The starting design was a 114-residue nanobody directed at phosphoribosyl-ATP pyrophosphatase. Residues are numbered sequentially along each chain, without an antibody numbering scheme.

Target sequence: MELYDEILARQLAPKEGSYTTYLFSKGLDKILKKVGEEATEVVIAAKNHDKQELIAETADLFYHTLVLLAEEGVSLTEIEAELESRQGKISQTKDRATITDL

Starting nanobody: QVQLVESGGGLVQAGGSLRLSCAASGSDLSRRVSGWYRQAPGKQRELVAAIDFLGVIYYADSVKGRFTLSRDNAKNTVYLQMNSLKPEDTAVYYCNVRYGRNYWGQGTQVTVSS

In silico complex, binder last:
Amino acid sequence: MELYDEILARQLAPKEGSYTTYLFSKGLDKILKKVGEEATEVVIAAKNHDKQELIAETADLFYHTLVLLAEEGVSLTEIEAELESRQGKISQTKDRATITDL
Amino acid sequence: QVQLVESGGGLVQAGGSLRLSCAASGSDLSRRVSGWYRQAPGKQRELVAAIDFLGVIYYADSVKGRFTLSRDNAKNTVYLQMNSLKPEDTAVYYCNVRYGRNYWGQGTQVTVSS
Repeated sequence: MELYDEILARQLAPKEGSYTTYLFSKGLDKILKKVGEEATEVVIAAKNHDKQELIAETADLFYHTLVLLAEEGVSLTEIEAELESRQGKISQTKDRATITDL
Repeated sequence: QVQLVESGGGLVQAGGSLRLSCAASGSDLSRRVSGWYRQAPGKQRELVAAIDFLGVIYYADSVKGRFTLSRDNAKNTVYLQMNSLKPEDTAVYYCNVRYGRNYWGQGTQVTVSS
């Protein structure tokens, strides 16, 4: 993924004026805050049925999630391997309350 | 607790070589960006070389072809082999690890005499 490679390049070699460099310089708590904020904006955009905003906020969420993965040293190959391990399998559902049509 | 212990600095004549070592504890270098910065008197600290968790290495233009960064995951140690040293390489060299924030060693002096 070209975007993730660019994020890793900024982690490896900080660049003045780069927002990605700024995020890494602020550290994990800032990155986590951004992930939570963007996830909330995705929810709002979806509830508003605003397609263009949903696209924008989903892209922002993906971007900040990738920064988080880089900060914690998790490769996209590891994520892909996890997703591939679920292909053709029924996901185990954790015990939870019965889902109703309410 | 992240601790970084640097060694290998010293005085060397121009054209000579030195090898810096940084042994880390409290952080797994194989999963972090680590490397070396340097600071000459009156100058800002600058990135010299860094290696990420995938093993990709960056070098500053001023040291390419002369310096080699490596990491020994078994010893949790990062090395900087410095060859063809120039008086301009004179600086305090700092080991750096990035995880949630920057962690720094105490610094080791490298002095290159002409």

The nanobody sat against target residues 8–14 and 71–75, each a stretch of helix running into a loop. Its V33 (CDR1), L47 (framework), V56 and Y58 (CDR2) together covered target Q11, L12 and A13, while F53 (CDR2) lay across target L8, G73, V74 and S75. In CDR3, R98 hydrogen-bonded to the backbone of target Q11 and L12 and rested on P14. The binder's Y99 bonded to target E72, and its G100 backbone to target E71.

All structures and effects here come from structure prediction, and real binding may differ.

## Variant 1

With F53Q, V56K and Y99A, the binder was predicted to bind far less avidly than the starting design. No reliable pose emerged. The edits removed the rings lying against target L8 and E72 and put a charge beside target L12, but their effects could not be separated.

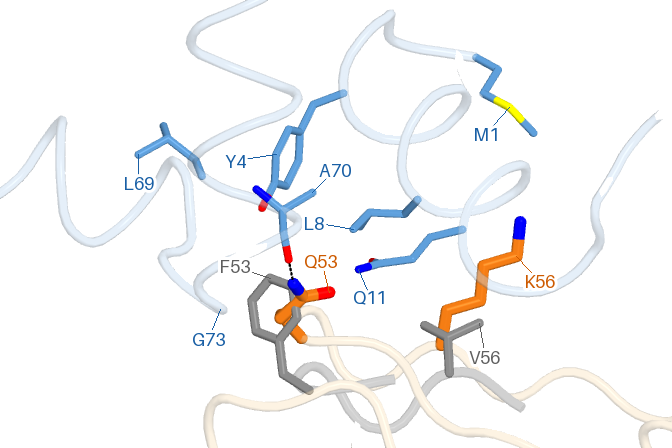
F53Q and V56K near target L8, Q11 and G73, with old side chains in gray, new ones in orange and target residues in blue. Dashes in these pictures mark polar contacts in a single prediction; the text counts only contacts that most of the models share.

## Variant 2

For R32Y, F53H and R98V, predicted affinity was far lower, with no dependable placement. R32 had only grazed target E72. Histidine made position 53 more polar, and valine had no side-chain donor to replace R98's bonds to the target backbone, either of which may have mattered.

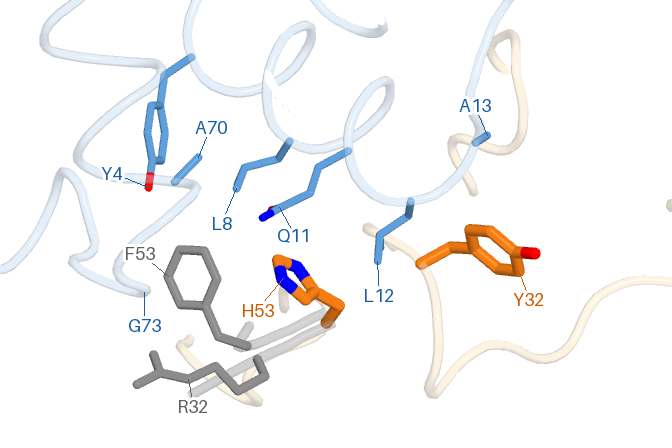
F53H and R32Y near target L8, Q11 and G73.

## Variant 3

The computed verdict on I51K, Y58F and G100D was greatly reduced binding. The docking became uncertain. I51 had hardly met the target, and phenylalanine kept the ring that covered target L12 and A13. Aspartate at 100, however, may have been repelled by target E71.

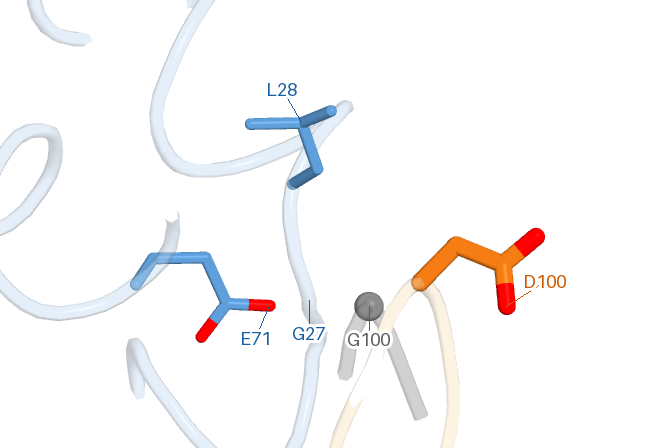
G100D laid onto the starting pose, near target L28 and E71.

## Variant 4

V33P, I57L and G100A probably impaired binding severely, according to the model, which could not settle on a pose. I57 had been peripheral. Proline removes a backbone NH and might have distorted the stretch where V33 met target Q11 and L12.

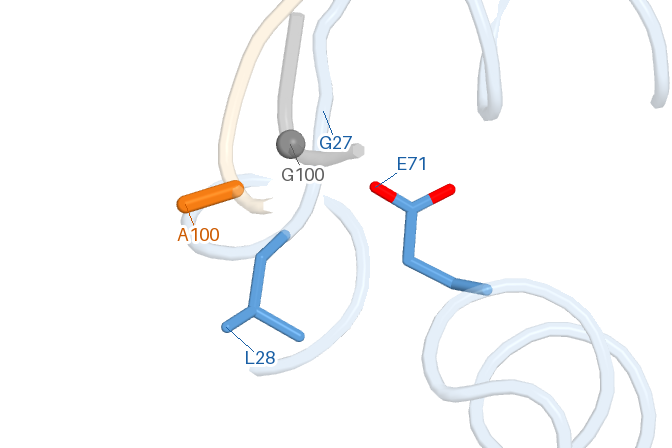
G100A laid onto the starting pose, near target G27, L28 and E71.

## Variant 5

Following R32K, I51T and F53K, the binder was expected to bind much less tightly and had no clear pose. The first two positions had made only glancing contact. Lysine at 53 was perhaps a poor cover for the largely nonpolar patch around target L8 and V74.

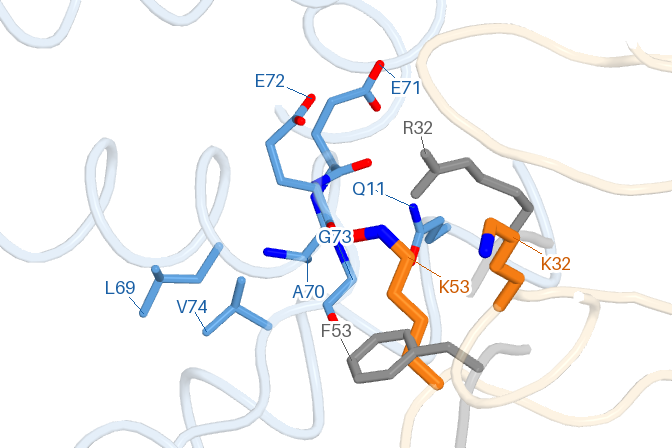
F53K and R32K near target Q11, E71, E72 and V74.

## Variant 6

The interface after V33R and R98I was modelled as far less stable, with no convincing arrangement. A long, charged arginine may have crowded the spot where V33 met target Q11 and L12. Isoleucine also lacked R98's means of bonding to their backbone.

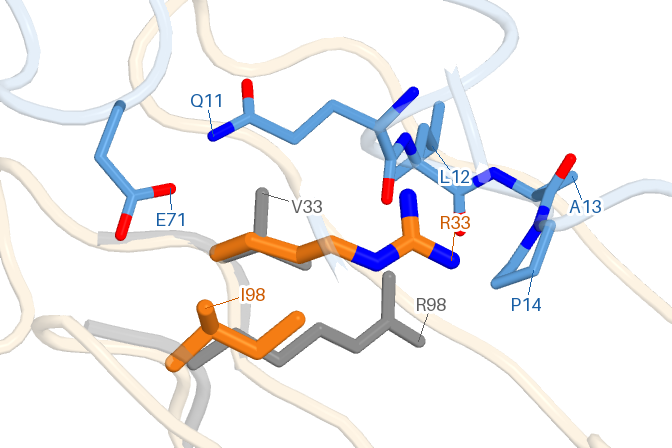
R98I and V33R laid onto the starting pose, near target Q11, L12 and P14.

## Variant 7

With V56T, R98Y and G100K, the binder was predicted to hold the target far more weakly, and its position was unresolved. Threonine brought a hydroxyl toward target L12, while tyrosine was unlikely to reproduce R98's backbone bonds. Any attraction between the new lysine and target E71 apparently did not compensate.

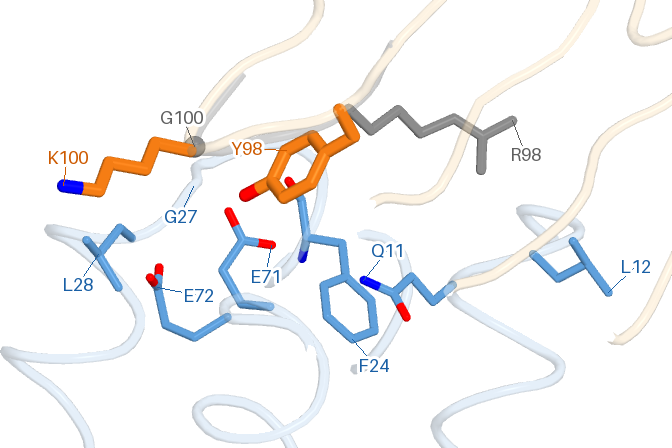
R98Y and G100K laid onto the starting pose, near target Q11, F24 and E71.

## Variant 8

R31K, F53Q and R98G gave a much lower computed affinity and no trustworthy pose. R31 had only brushed target E72 and G73. The likelier cost was giving up both the ring on target L8 and the arginine holding the backbone of target Q11 and L12.

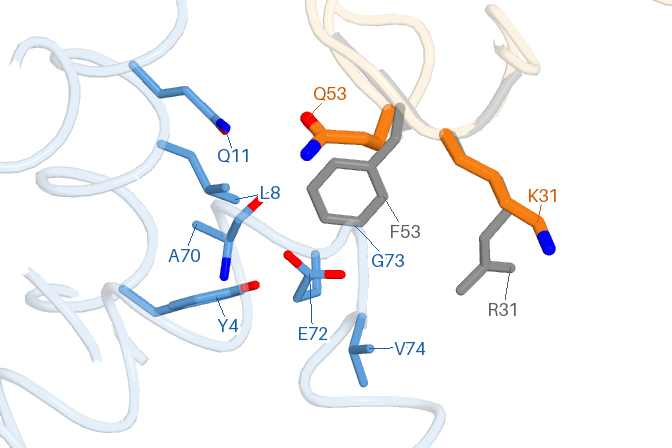
F53Q and R31K laid onto the starting pose, near target L8, E72 and G73.

## Variant 9

For F53L and Y58F, the model's verdict was sharply reduced binding, without a firm pose. Both edits kept nonpolar side chains facing target L8 and L12, so the contacts offered no clear explanation. The starting design remained the current lead.

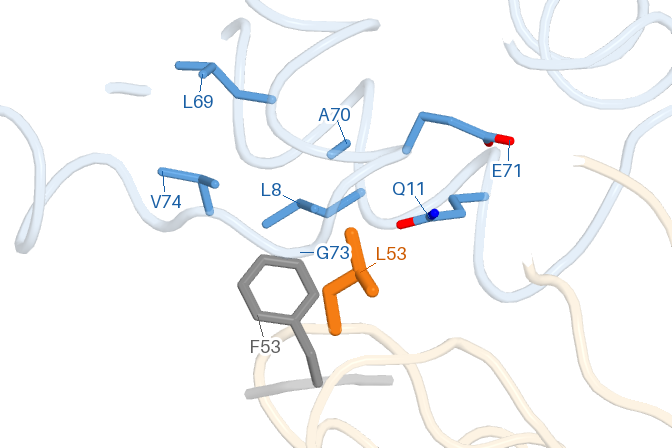
F53L laid onto the starting pose, near target L8, G73 and V74.

## Variant 10

D52N and R98H probably improved binding, by the model's estimate. Like the aspartate before it, N52 only skimmed target L8 and L12, but it removed a charge beside these leucines. H98 gave up the arginine's hold on target Q11, L12 and P14. It instead lay against target F24 and hydrogen-bonded to that residue's backbone and to target E71, roles that suit a polar ring.

The binder's R32 also gained a bond to the backbone of target E71, while its Y99 lost its hold on target E72. Neither edit could be credited alone, and both were carried into the new current lead.

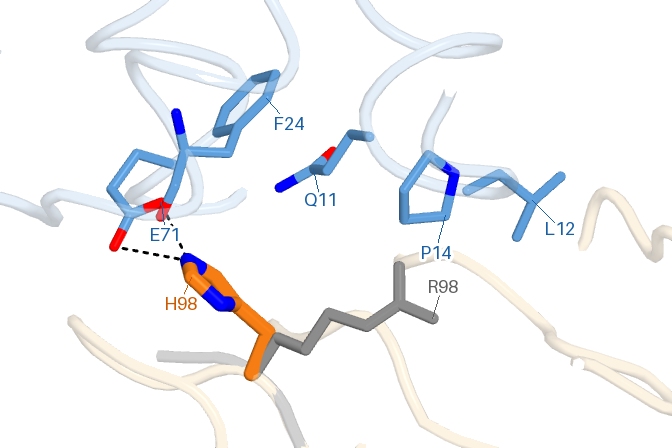
R98H among target Q11, L12, P14, F24 and E71.

## Variant 11

Following V33N, F53V and H98M, predicted binding was far weaker than the current lead's, and no pose was secure. Methionine could not replace H98's hydrogen bonds to target F24 and E71. Reduced nonpolar cover of target L12 and L8 by positions 33 and 53 may have added to the loss.

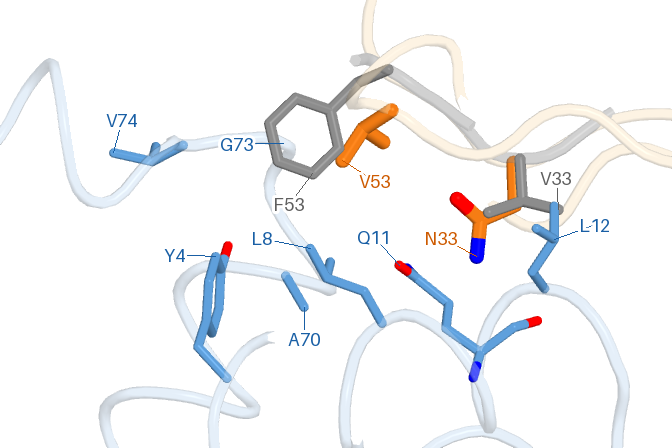
F53V and V33N laid onto the current lead's pose, near target L8, Q11 and L12.

## Variant 12

After A50I and G100I, the modelled interface was much less stable and poorly defined. A50 had already sat against target L12, possibly leaving no room for a branched side chain. Isoleucine at 100 may also have disturbed the backbone bond to target E71.

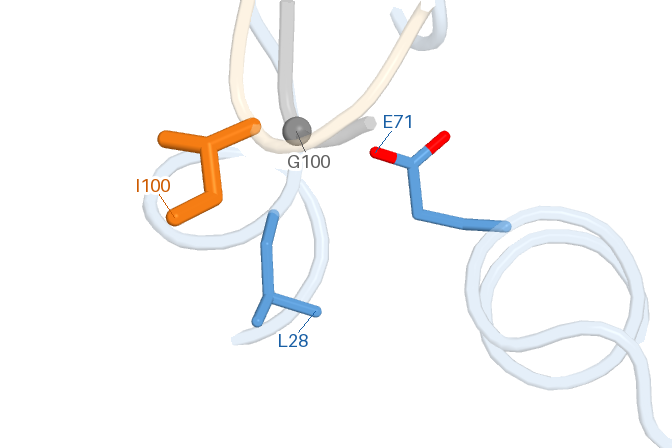
G100I near target L28 and E71.

## Variant 13

With A50L and N52Q, the binder was expected to bind far less avidly, and it could not be placed reliably. Both edits lengthened side chains next to target L12. As in variant 12, crowding at position 50 was a plausible cause, though not an isolated one.

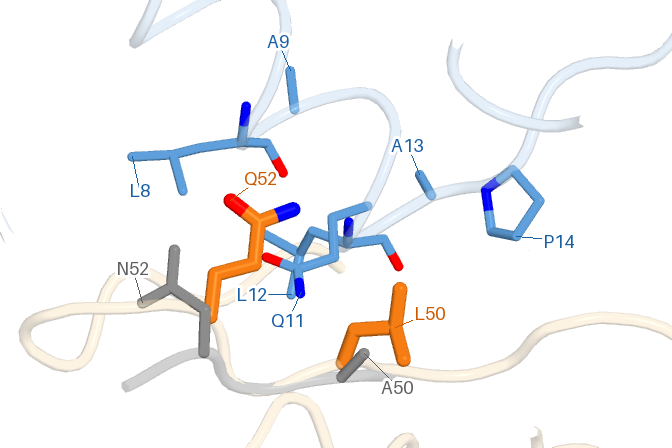
N52Q and A50L laid onto the current lead's pose, near target L8, Q11 and L12.

## Variant 14

For R31G and F53L, computed affinity fell far below the current lead's, with no settled pose. Glycine removed a positive charge loosely near target E72. Leucine may have covered target L8 and G73–S75 less fully than the flat phenylalanine ring had.

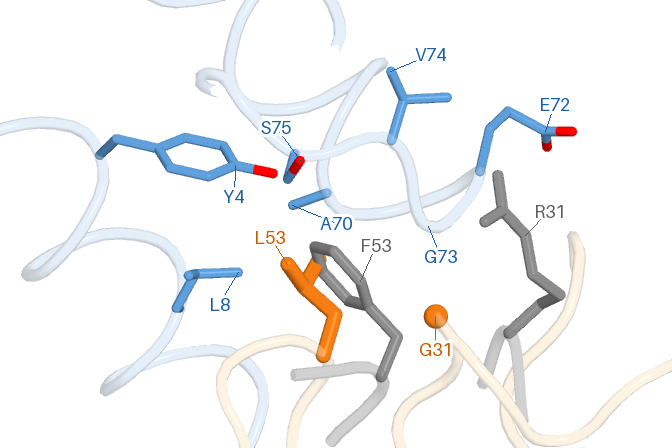
F53L and R31G near target L8, E72 and V74.

## Variant 15

The prediction for R31Y, I51F and Y99R was greatly reduced binding and an uncertain pose. The three original residues had only skirted the target, near E72, L12 and E71 respectively, so lost contacts did not explain the result.

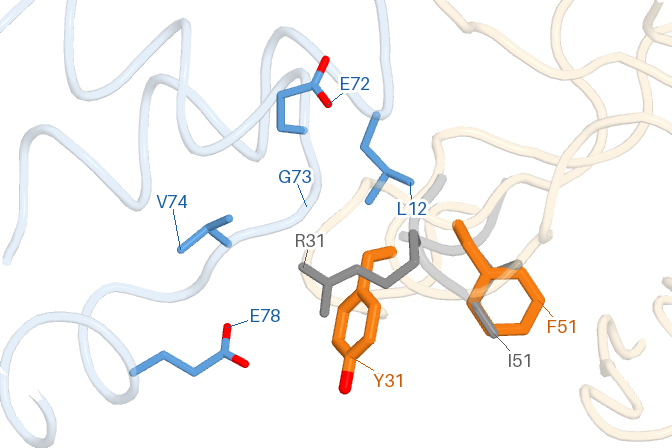
R31Y and I51F laid onto the current lead's pose, near target L12, E72 and G73.

## Variant 16

V56K and Y99A probably strengthened binding, going by the prediction. V56 had by now drifted to the edge of target L12, whereas K56 packed against it, presumably using its long hydrocarbon stem. A99, like the tyrosine, barely reached target E71.

The binder's R32 gained a salt bridge with target E72, perhaps because removing the tyrosine ring made room. Both edits were kept, and this variant became the current lead.

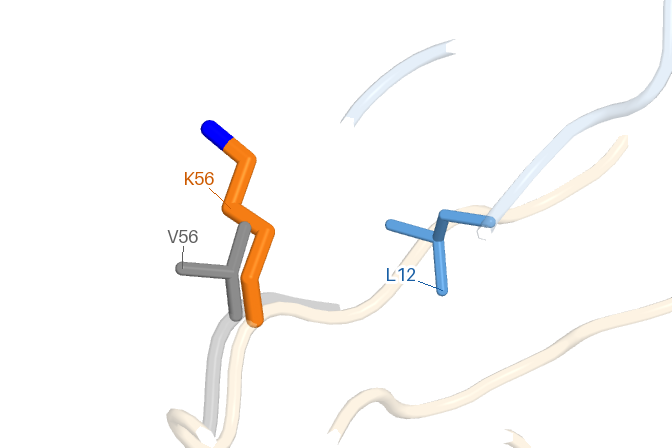
V56K beside target L12.

## Variant 17

Following R32I, V33L and N52Q, the binder was predicted to bind much less tightly and lacked a credible pose. Isoleucine could form neither R32's salt bridge with target E72 nor its bond to the backbone of target E71. The other two edits may have crowded target L12.

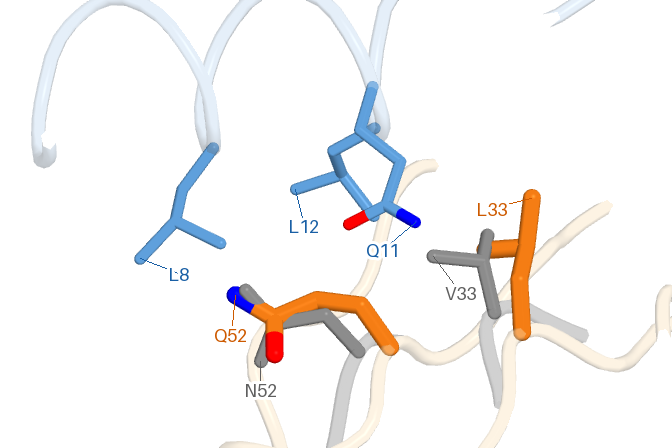
V33L and N52Q near target L8, Q11 and L12.

## Variant 18

The interface after F53Q, H98R and G100L was modelled as more stable than the current lead's. The pose shifted. Q53 left the phenylalanine's patch and hydrogen-bonded to target Q11 and the backbone of target E71, while the binder's L54 moved onto target L8. N52 now bonded to target Q11 and lay against target L12. The restored R98 traded the histidine's contacts for its original hold on target Q11, L12 and P14.

L100 had no lasting contact, so the glycine's backbone bonds to target L28 and E71 were gone. R32 lost its links to target E71 and E72, and V33 slipped off target L12. The new bonds around target Q11 seem to have outweighed these losses, and all three edits were kept.

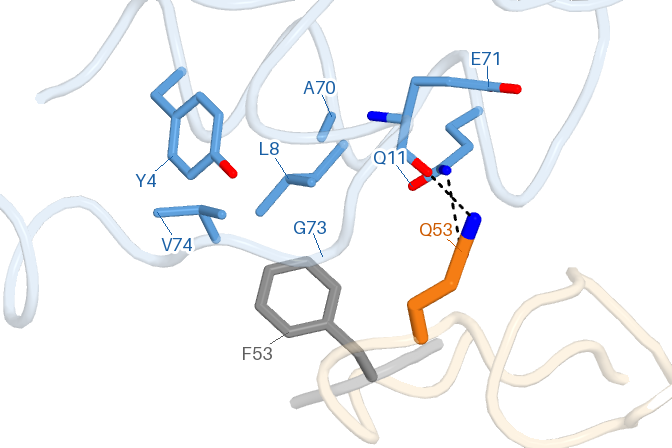
F53Q among target L8, Q11, E71 and V74.

## The design and its target

Variant 18 was the best design overall, predicted to bind far better than the start, with moderate confidence in its interface. Its net edits were D52N, F53Q, V56K, Y99A and G100L.

Final nanobody: QVQLVESGGGLVQAGGSLRLSCAASGSDLSRRVSGWYRQAPGKQRELVAAINQLGKIYYADSVKGRFTLSRDNAKNTVYLQMNSLKPEDTAVYYCNVRALRNYWGQGTQVTVSS

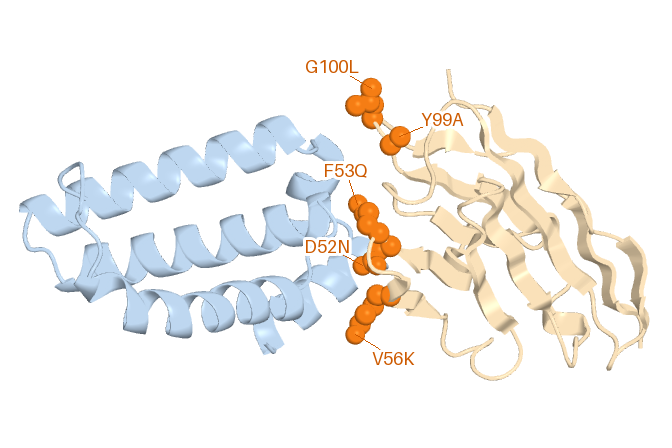
The final complex, with the target in pale blue, the binder in pale orange and side chains that differ from the start as orange spheres.

This design contained every edit of variant 1, which had fared very badly. Adding D52N and G100L reversed that prediction, so a residue's value depended on its neighbors.

The predictions favored a binder centered on target Q11 and L12. Target L12 took nonpolar contact from the binder's A50, Y58 and the stem of K56, with L47 and Y58 covering target A13. Target Q11 suited neutral amides at binder positions 52 and 53, with V33 alongside. The patch at target L8 and G73–S75 stayed under a hydrophobic side chain, first F53 and finally L54. Position 98 favored a hydrogen-bond donor: arginine for the backbone of target Q11 and L12, or histidine for target F24 and E71 in the earlier pose.

The predictions disfavored variants with nonpolar residues, glycine or tyrosine at binder position 98, larger residues at 50, glutamine at 52, or replacements for R31, R32, V33, I51 or Y58. Each of these came with other edits, so they are cautions rather than firm rules.